Client: The target is an archaeal ArsR family transcriptional regulator.

Target sequence: MVPYDRCFRTLANPLRIRIIELLKKRPMAVGELSKQLNAERSKVSHALKKLKECNFVESERRGKYNIYSLTKSVLNDVKVKGNIFDVIKTHVEKYCKNKRRCRV

Starting minibinder: SNALAKRIIKMILAAIFSEEPFSAEFLSLAIQAFLAASQDSEKFLKNMEKMEKIIEEKEKEGKDPKKVEIEKILKEQLIEYFKEEEEARKANQ

This is the structural model for those sequences.
Amino acid sequence: MVPYDRCFRTLANPLRIRIIELLKKRPMAVGELSKQLNAERSKVSHALKKLKECNFVESERRGKYNIYSLTKSVLNDVKVKGNIFDVIKTHVEKYCKNKRRCRV
Amino acid sequence: SNALAKRIIKMILAAIFSEEPFSAEFLSLAIQAFLAASQDSEKFLKNMEKMEKIIEEKEKEGKDPKKVEIEKILKEQLIEYFKEEEEARKANQ
Repeated sequence: MVPYDRCFRTLANPLRIRIIELLKKRPMAVGELSKQLNAERSKVSHALKKLKECNFVESERRGKYNIYSLTKSVLNDVKVKGNIFDVIKTHVEKYCKNKRRCRV
Repeated sequence: SNALAKRIIKMILAAIFSEEPFSAEFLSLAIQAFLAASQDSEKFLKNMEKMEKIIEEKEKEGKDPKKVEIEKILKEQLIEYFKEEEEARKANQ
């Protein structure tokens, strides 16, 4: 099983894809995402955790809130290169190298 | 098959991150069908049926003809991948 398959599997969830769609517009907190998606805050928070584990999103603490945004490296590589598969594969390999060993 | 799998993954990721959103439900079904293609033929076929219904509804409404064309291509690629994975599974029996 390859590393990108694990992170690709993360996207097999409509809520997670809808979160990405909203974050393409601008960064948002969990509460705002929950309202726009008409979804429970706990479900949105869990989905964000899964997306963050694969480095599709990142967060910044702003007072008592965490503000989530799409990871800039993913966005920049998509816009510039157009070969999203190679971008995602490279991104996952770099991430897994930092976490010791990636399975192929 | 590895080339076809790579192409399908590229199409789905490009659709997710495109400026104009595709249906999140359709894309989720496509990913689930791709993952099921080598493991669970019944789940693959069920997901493909749901994808077809979404495409047919868009066609009836005349919505997003360019996206419908891409969705049909993705469906066709998934069917071809499923055939390849079935043949590989039978060869290993």

Consultant: All structures here are computed, so every effect on binding is a prediction, not a measurement.

Client: What happens with binder mutations Ser18 to Asp, Pro21 to Glu and Ser28 to Trp?

Consultant: In the binder's loop, Ser18 makes a backbone hydrogen bond to target Lys24, and Pro21 grazes target Glu21. On helix 2, Ser28 hydrogen-bonds to the target's Asn13 backbone and meets its Pro14. This design is expected to reduce affinity greatly. No reliable pose emerges; tryptophan may be too large for position 28.

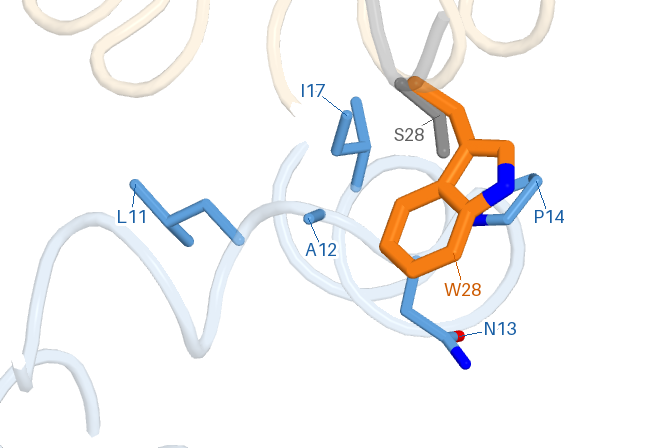
Ser28 to Trp, overlaid on the earlier pose near target Asn13 and Pro14, with the old side chain gray, the new orange and target residues blue. Only one of the repeated predictions is pictured each time, with dashes for its possible hydrogen bonds; the text goes by what most predictions agree on, which may be fewer bonds.

Client: What about Ala14 to Val, Ala24 to Gly and Gln32 to Asn?

Consultant: Ala14, on helix 1, brushes target Ile84. On helix 2, Ala24 rests against target Ile17 and Gln32 skims target Ala12. Reduced affinity is predicted. Valine packs against Ile84, but glycine only grazes the target and may destabilize its helix.

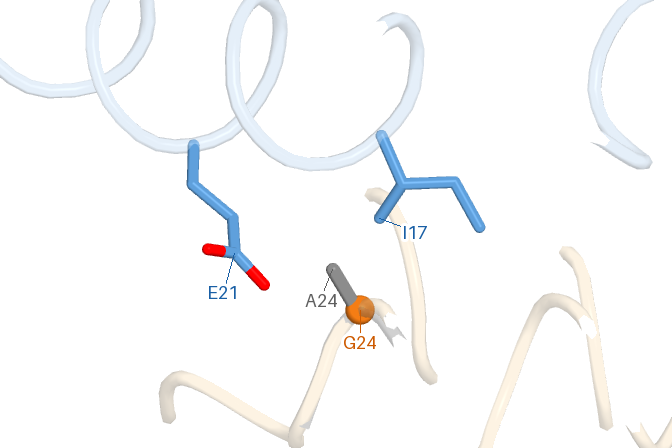
Ala24 to Gly near target Ile17 and Glu21, with the old binder overlaid on the new pose.

Client: And Ile9 to Tyr, Ile16 to Leu and Phe17 to Gln, on helix 1?

Consultant: Ile9 touches target Tyr4 and Phe8, Ile16 meets target Leu11 and Ile20, and Phe17 sits against target Ile20, Phe56 and Val74. The combination is expected to reduce affinity. Tyrosine keeps both contacts, while leucine moves to target Ile17. Glutamine bonds to Val74's backbone and touches target Leu75, probably a poor exchange for aromatic packing.

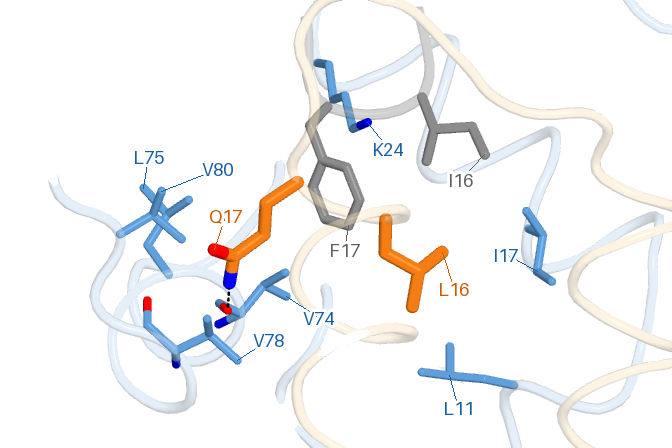
Phe17 to Gln and Ile16 to Leu, with target Leu11, Ile17, Val74 and Leu75.

Client: How do Glu25 to Met, Gln32 to Leu and Phe34 to His fare?

Consultant: Along helix 2, Glu25 has no lasting contact, Gln32 skims target Ala12, and Phe34 leans on target Phe8. Predicted affinity is sharply reduced, with no dependable pose. Polar histidine may suit Phe8 poorly, though its effect isn't isolated.

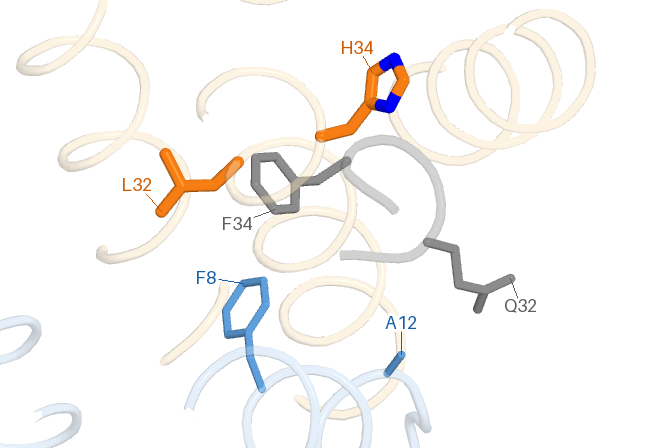
Phe34 to His and Gln32 to Leu, overlaid on the earlier pose beside target Phe8 and Ala12.

Client: What about Leu13 to Phe with Phe17 to Ile?

Consultant: Leu13, on helix 1, contacts target Phe8, while Phe17 covers the target's Ile20, Phe56 and Val74 patch. The pair is expected to reduce affinity. The binder shifts: Phe13 adds target Leu11 and Phe56, and the new isoleucine packs against target Val78 instead of that patch. Ile16 loses its backbone bond to target Lys24, while position 17 gains one. A ring at 13 apparently cannot replace one at 17.

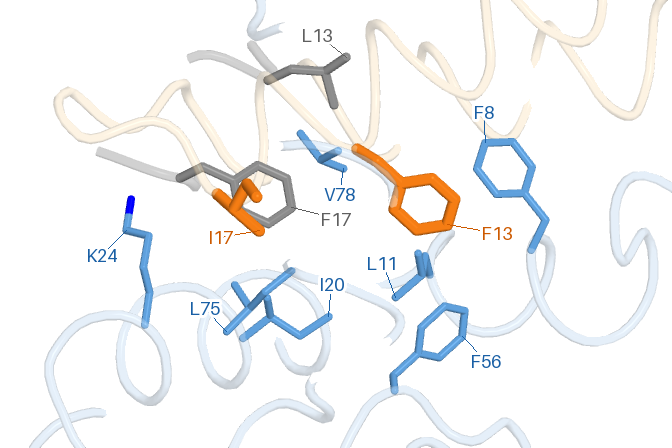
Phe17 to Ile and Leu13 to Phe, with target Phe8, Ile20, Phe56 and Val78.

Client: And Leu27 to Ile with Phe34 to Val?

Consultant: On helix 2, Leu27 brushes target Ile17 and Phe34 meets target Phe8. Modeled affinity is reduced. In an altered pose, Ile27 packs against Ile17, and valine touches target Tyr4 instead of Phe8. Both replacements branch near the backbone, which may strain the helix.

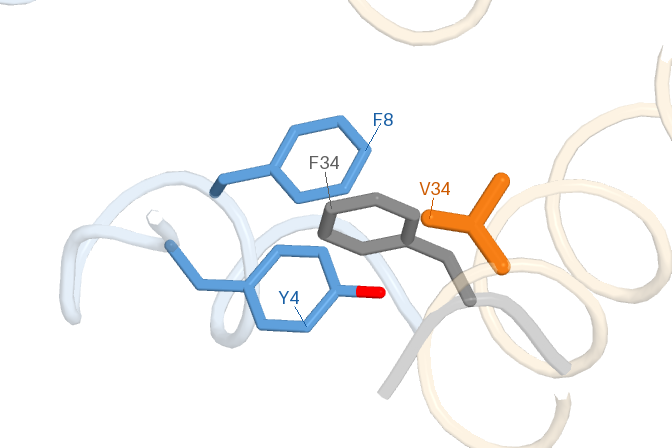
Phe34 to Val beside target Tyr4 and Phe8.

Client: What comes of Lys10 to Arg, Pro21 to Gln and Ala24 to Lys?

Consultant: Lys10, on helix 1, lacks a steady partner; Pro21 grazes target Glu21, and Ala24 contacts target Ile17. A large reduction in affinity is expected. Without a trustworthy pose the cause is uncertain, but lysine may not fit alanine's space.

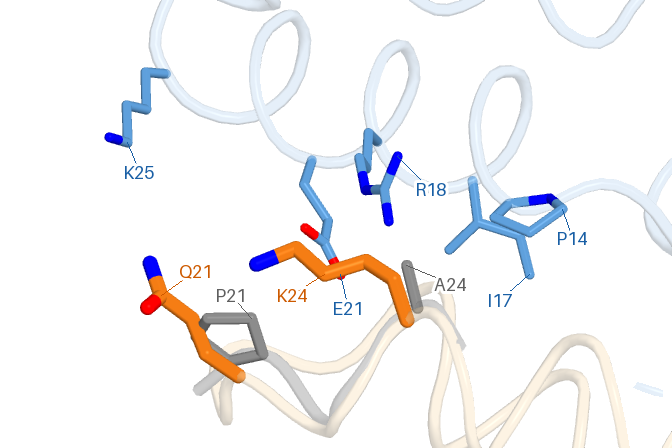
Ala24 to Lys and Pro21 to Gln, overlaid on the earlier pose near target Ile17, Arg18 and Glu21.

Client: How about Phe17 to Trp, Leu27 to Trp and Leu35 to Thr?

Consultant: Phe17 occupies its hydrophobic patch, Leu27 skims target Ile17, and Leu35, on helix 2, lies against target Arg9. These are expected to reduce affinity. Trp17 keeps the patch and adds target Leu11 and Val78, while the other two retain their partners, so the contacts don't explain the loss.

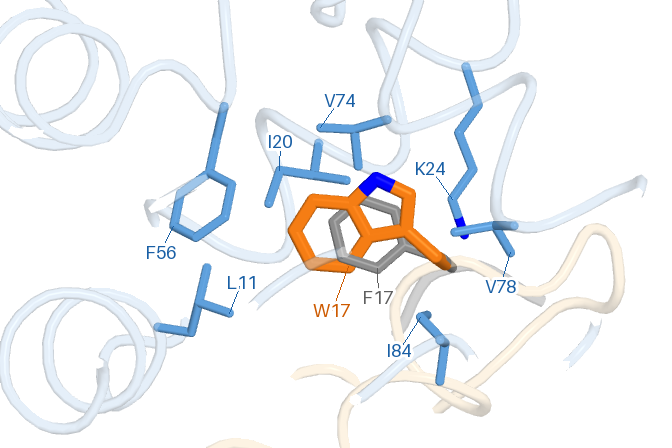
Phe17 to Trp among target Leu11, Ile20, Phe56, Val74 and Val78.

Client: And Pro21 to Ser with Phe22 to Trp?

Consultant: Both loop residues only graze target Glu21. This design is expected to enhance affinity and replaces the starting sequence as the current lead. Ser21 hydrogen-bonds to Glu21, while Trp22 makes a backbone bond to it and packs against target Phe85. Removing proline may free the loop, and the larger ring may bury more hydrophobic surface; either could be responsible.

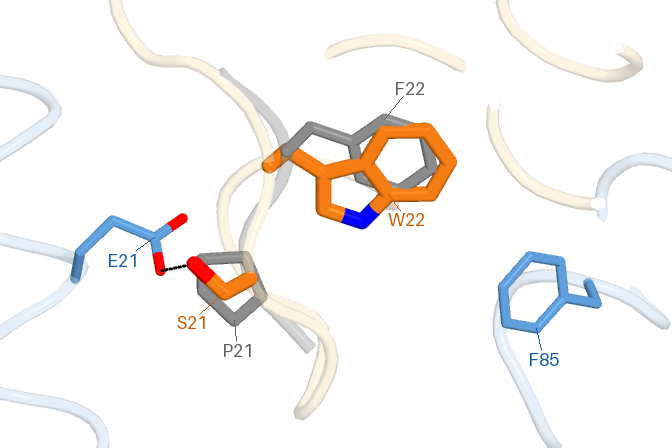
Phe22 to Trp and Pro21 to Ser near target Glu21 and Phe85, with the old binder overlaid on the new pose.

Client: From that lead, what about Arg7 to Lys, Phe34 to Tyr and Ile73 to Glu?

Consultant: Arg7, on helix 1, touches target Tyr95; Phe34 meets target Phe8; Ile73, on helix 4, contacts target Val92. Predicted affinity is about unchanged, so the current lead stays. The pose moves and positions 7 and 73 disengage, but Tyr34 holds Phe8, suggesting that this similar ring can serve.

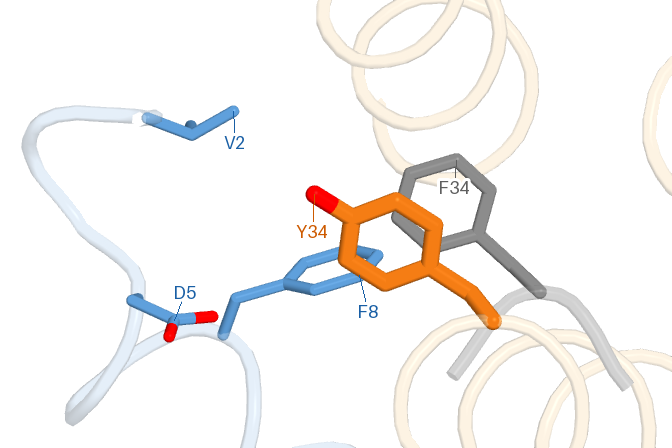
Phe34 to Tyr with target Val2, Asp5 and Phe8.

Client: What do Leu4 to Phe, Ile16 to Arg and Lys66 to Tyr do?

Consultant: On helix 1, Leu4 touches target Tyr95, and Ile16 nestles among target Leu11, Ile17 and Ile20. Lys66, on helix 4, meets target Phe85. The set is expected to reduce affinity severely. No convincing pose forms, plausibly because arginine brings charge into a hydrophobic site.

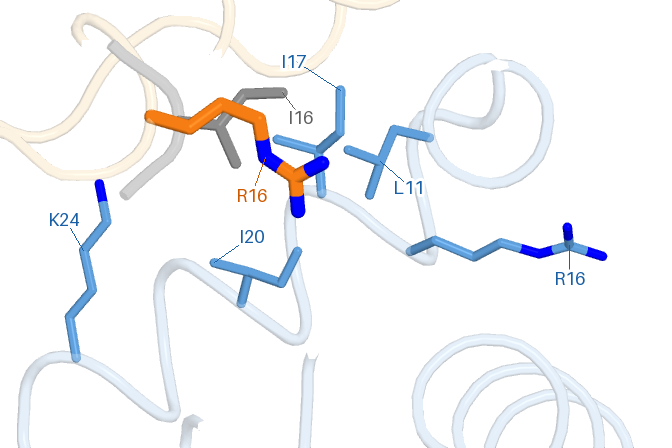
Ile16 to Arg, overlaid on the earlier pose among target Leu11, Ile17 and Ile20.

Client: And Phe17 to Ile, Ser21 to His and Glu80 to Tyr?

Consultant: Phe17 covers its patch, Ser21 bonds to target Glu21, and Glu80, on helix 4, forms a salt bridge with target Arg101. Greatly reduced affinity is predicted. Histidine keeps the Glu21 bond, and tyrosine swaps the bridge for a bond to Arg101's backbone. Isoleucine again leaves the patch for target Val78, a likely contributor.

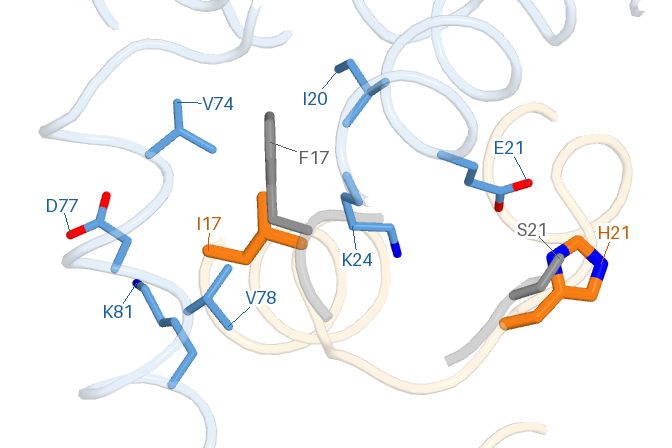
Phe17 to Ile and Ser21 to His, with target Ile20, Glu21, Val74 and Val78.

Client: How about Ser28 to Met with Glu80 to Ser?

Consultant: Ser28 sits against target Ala12, Asn13 and Pro14, and Glu80 pairs with target Arg101. Together they are expected to reduce affinity. Methionine loses Asn13, and Ser80 has no stable contact. Crowding at 28 or the missing salt bridge could account for it.

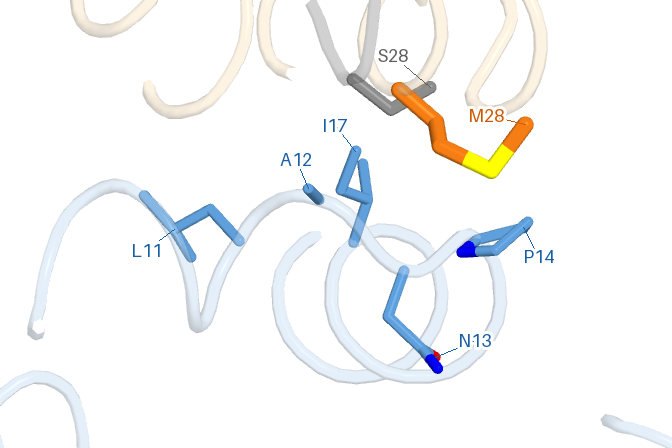
Ser28 to Met beside target Ala12, Asn13 and Pro14.

Client: What about Ile9 to Met, Ser28 to Ala and Leu35 to Phe?

Consultant: Ile9 contacts target Phe8, Ser28 faces target Ala12 through Pro14, and Leu35 meets target Arg9. Enhanced affinity is expected, making this the current lead. Met9 and Ala28 keep those partners, Phe35 adds target Asp5 and Phe8, and binder Gln32 gains a hydrogen bond to Ala12's backbone. Small, helix-favoring alanine and the broader ring may both help.

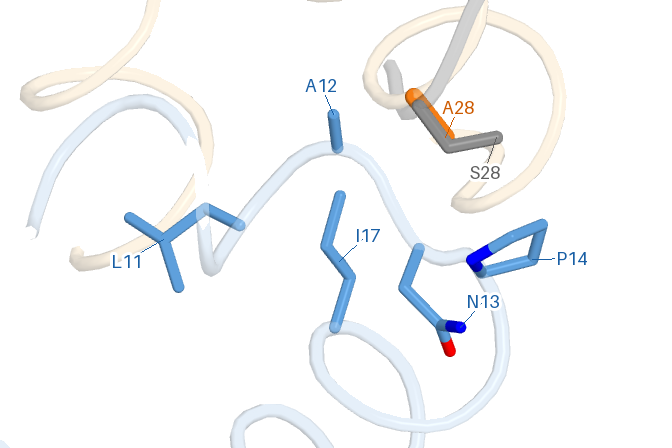
Ser28 to Ala beside target Ala12, Asn13 and Pro14.

Client: On that lead, what do Arg7 to Lys and Glu52 to Lys do?

Consultant: Arg7 lies against target His91 and Tyr95; Glu52, on helix 3, has no steady target partner. The pair is expected to reduce affinity sharply. Lys7 disengages and the binder shifts, gaining some contacts but losing those of Leu13, Ala14 and Ile16 with target Phe8, Ile84 and Leu11, respectively. Lys7 also appears in an earlier, neutral design, so the charge reversal at 52 or the changed background may matter.

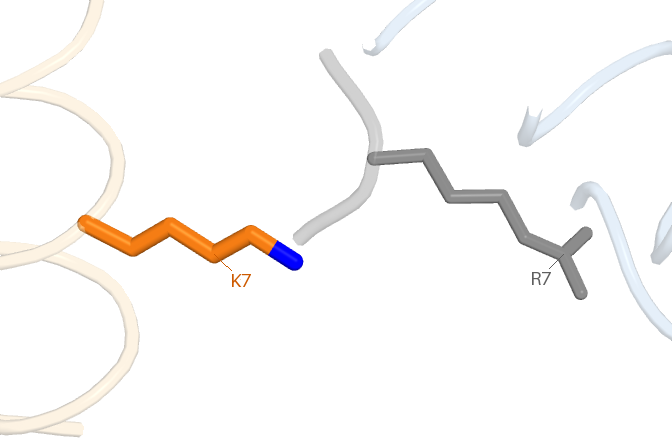
Arg7 to Lys, with the old binder overlaid on the new pose and no target residue near enough to draw.

Client: And Glu76 to Trp, Gln77 to Ile and Glu80 to Lys, on helix 4?

Consultant: Glu76 brushes target Arg101 and Arg103, Gln77 contacts target Val92, and Glu80 now only grazes Arg101. Affinity is expected to stay about level, and the current lead stands. The pose shifts and none of the replacements holds a contact, suggesting these positions contribute little here.

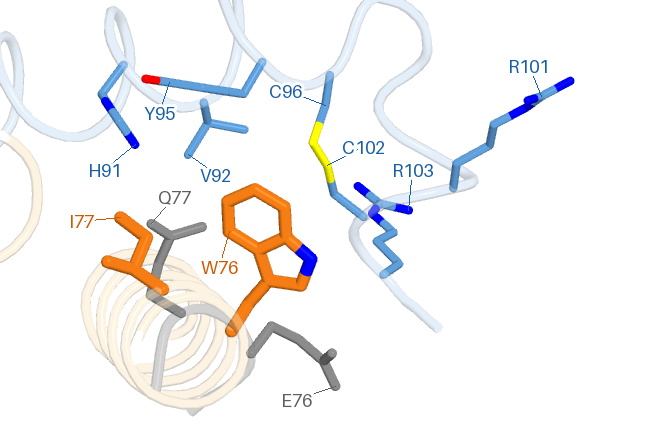
Glu76 to Trp and Gln77 to Ile, with target Val92, Arg101 and Arg103.

Client: Which design is best overall?

Consultant: The current lead, carrying Ile9 to Met, Pro21 to Ser, Phe22 to Trp, Ser28 to Ala and Leu35 to Phe. These are expected to enhance affinity greatly over the start, and the interface is confidently modeled.

Final sequence: SNALAKRIMKMILAAIFSEESWSAEFLALAIQAFFAASQDSEKFLKNMEKMEKIIEEKEKEGKDPKKVEIEKILKEQLIEYFKEEEEARKANQ

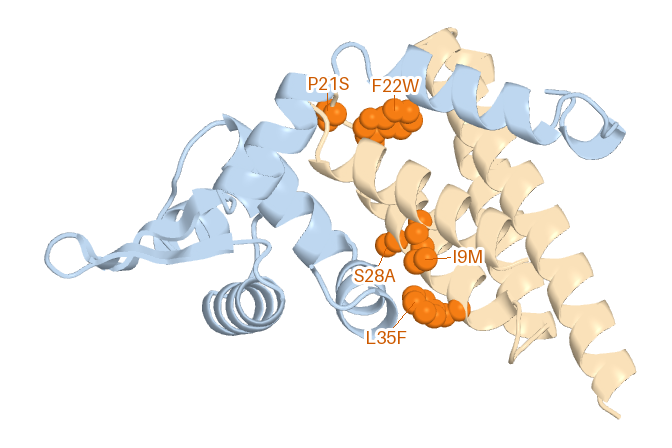
The final complex, with the target pale blue, the binder pale orange and mutated side chains as orange spheres.

Client: What does this target want from a binder?

Consultant: The predictions favor surrounding target Phe8 with hydrophobic side chains: binder Met9, Ile12, Leu13 and Ile31, plus aromatic rings at 34 and 35. They favor Ile16 against target Leu11, Ile17 and Ile20, and Phe17 against target Ile20, Phe56 and Val74. Alanine suits binder positions 24 and 28. The loop supplies backbone hydrogen bonds to target Lys24 and sets Trp22 on target Phe85, while helices 1 and 4 cover target Ile88 and Val92.

They disfavor charge at 16, replacing Phe17, glycine or lysine at 24, bulk at 28, and histidine or valine at 34. Because the mutations come in groups, each preference remains an inference.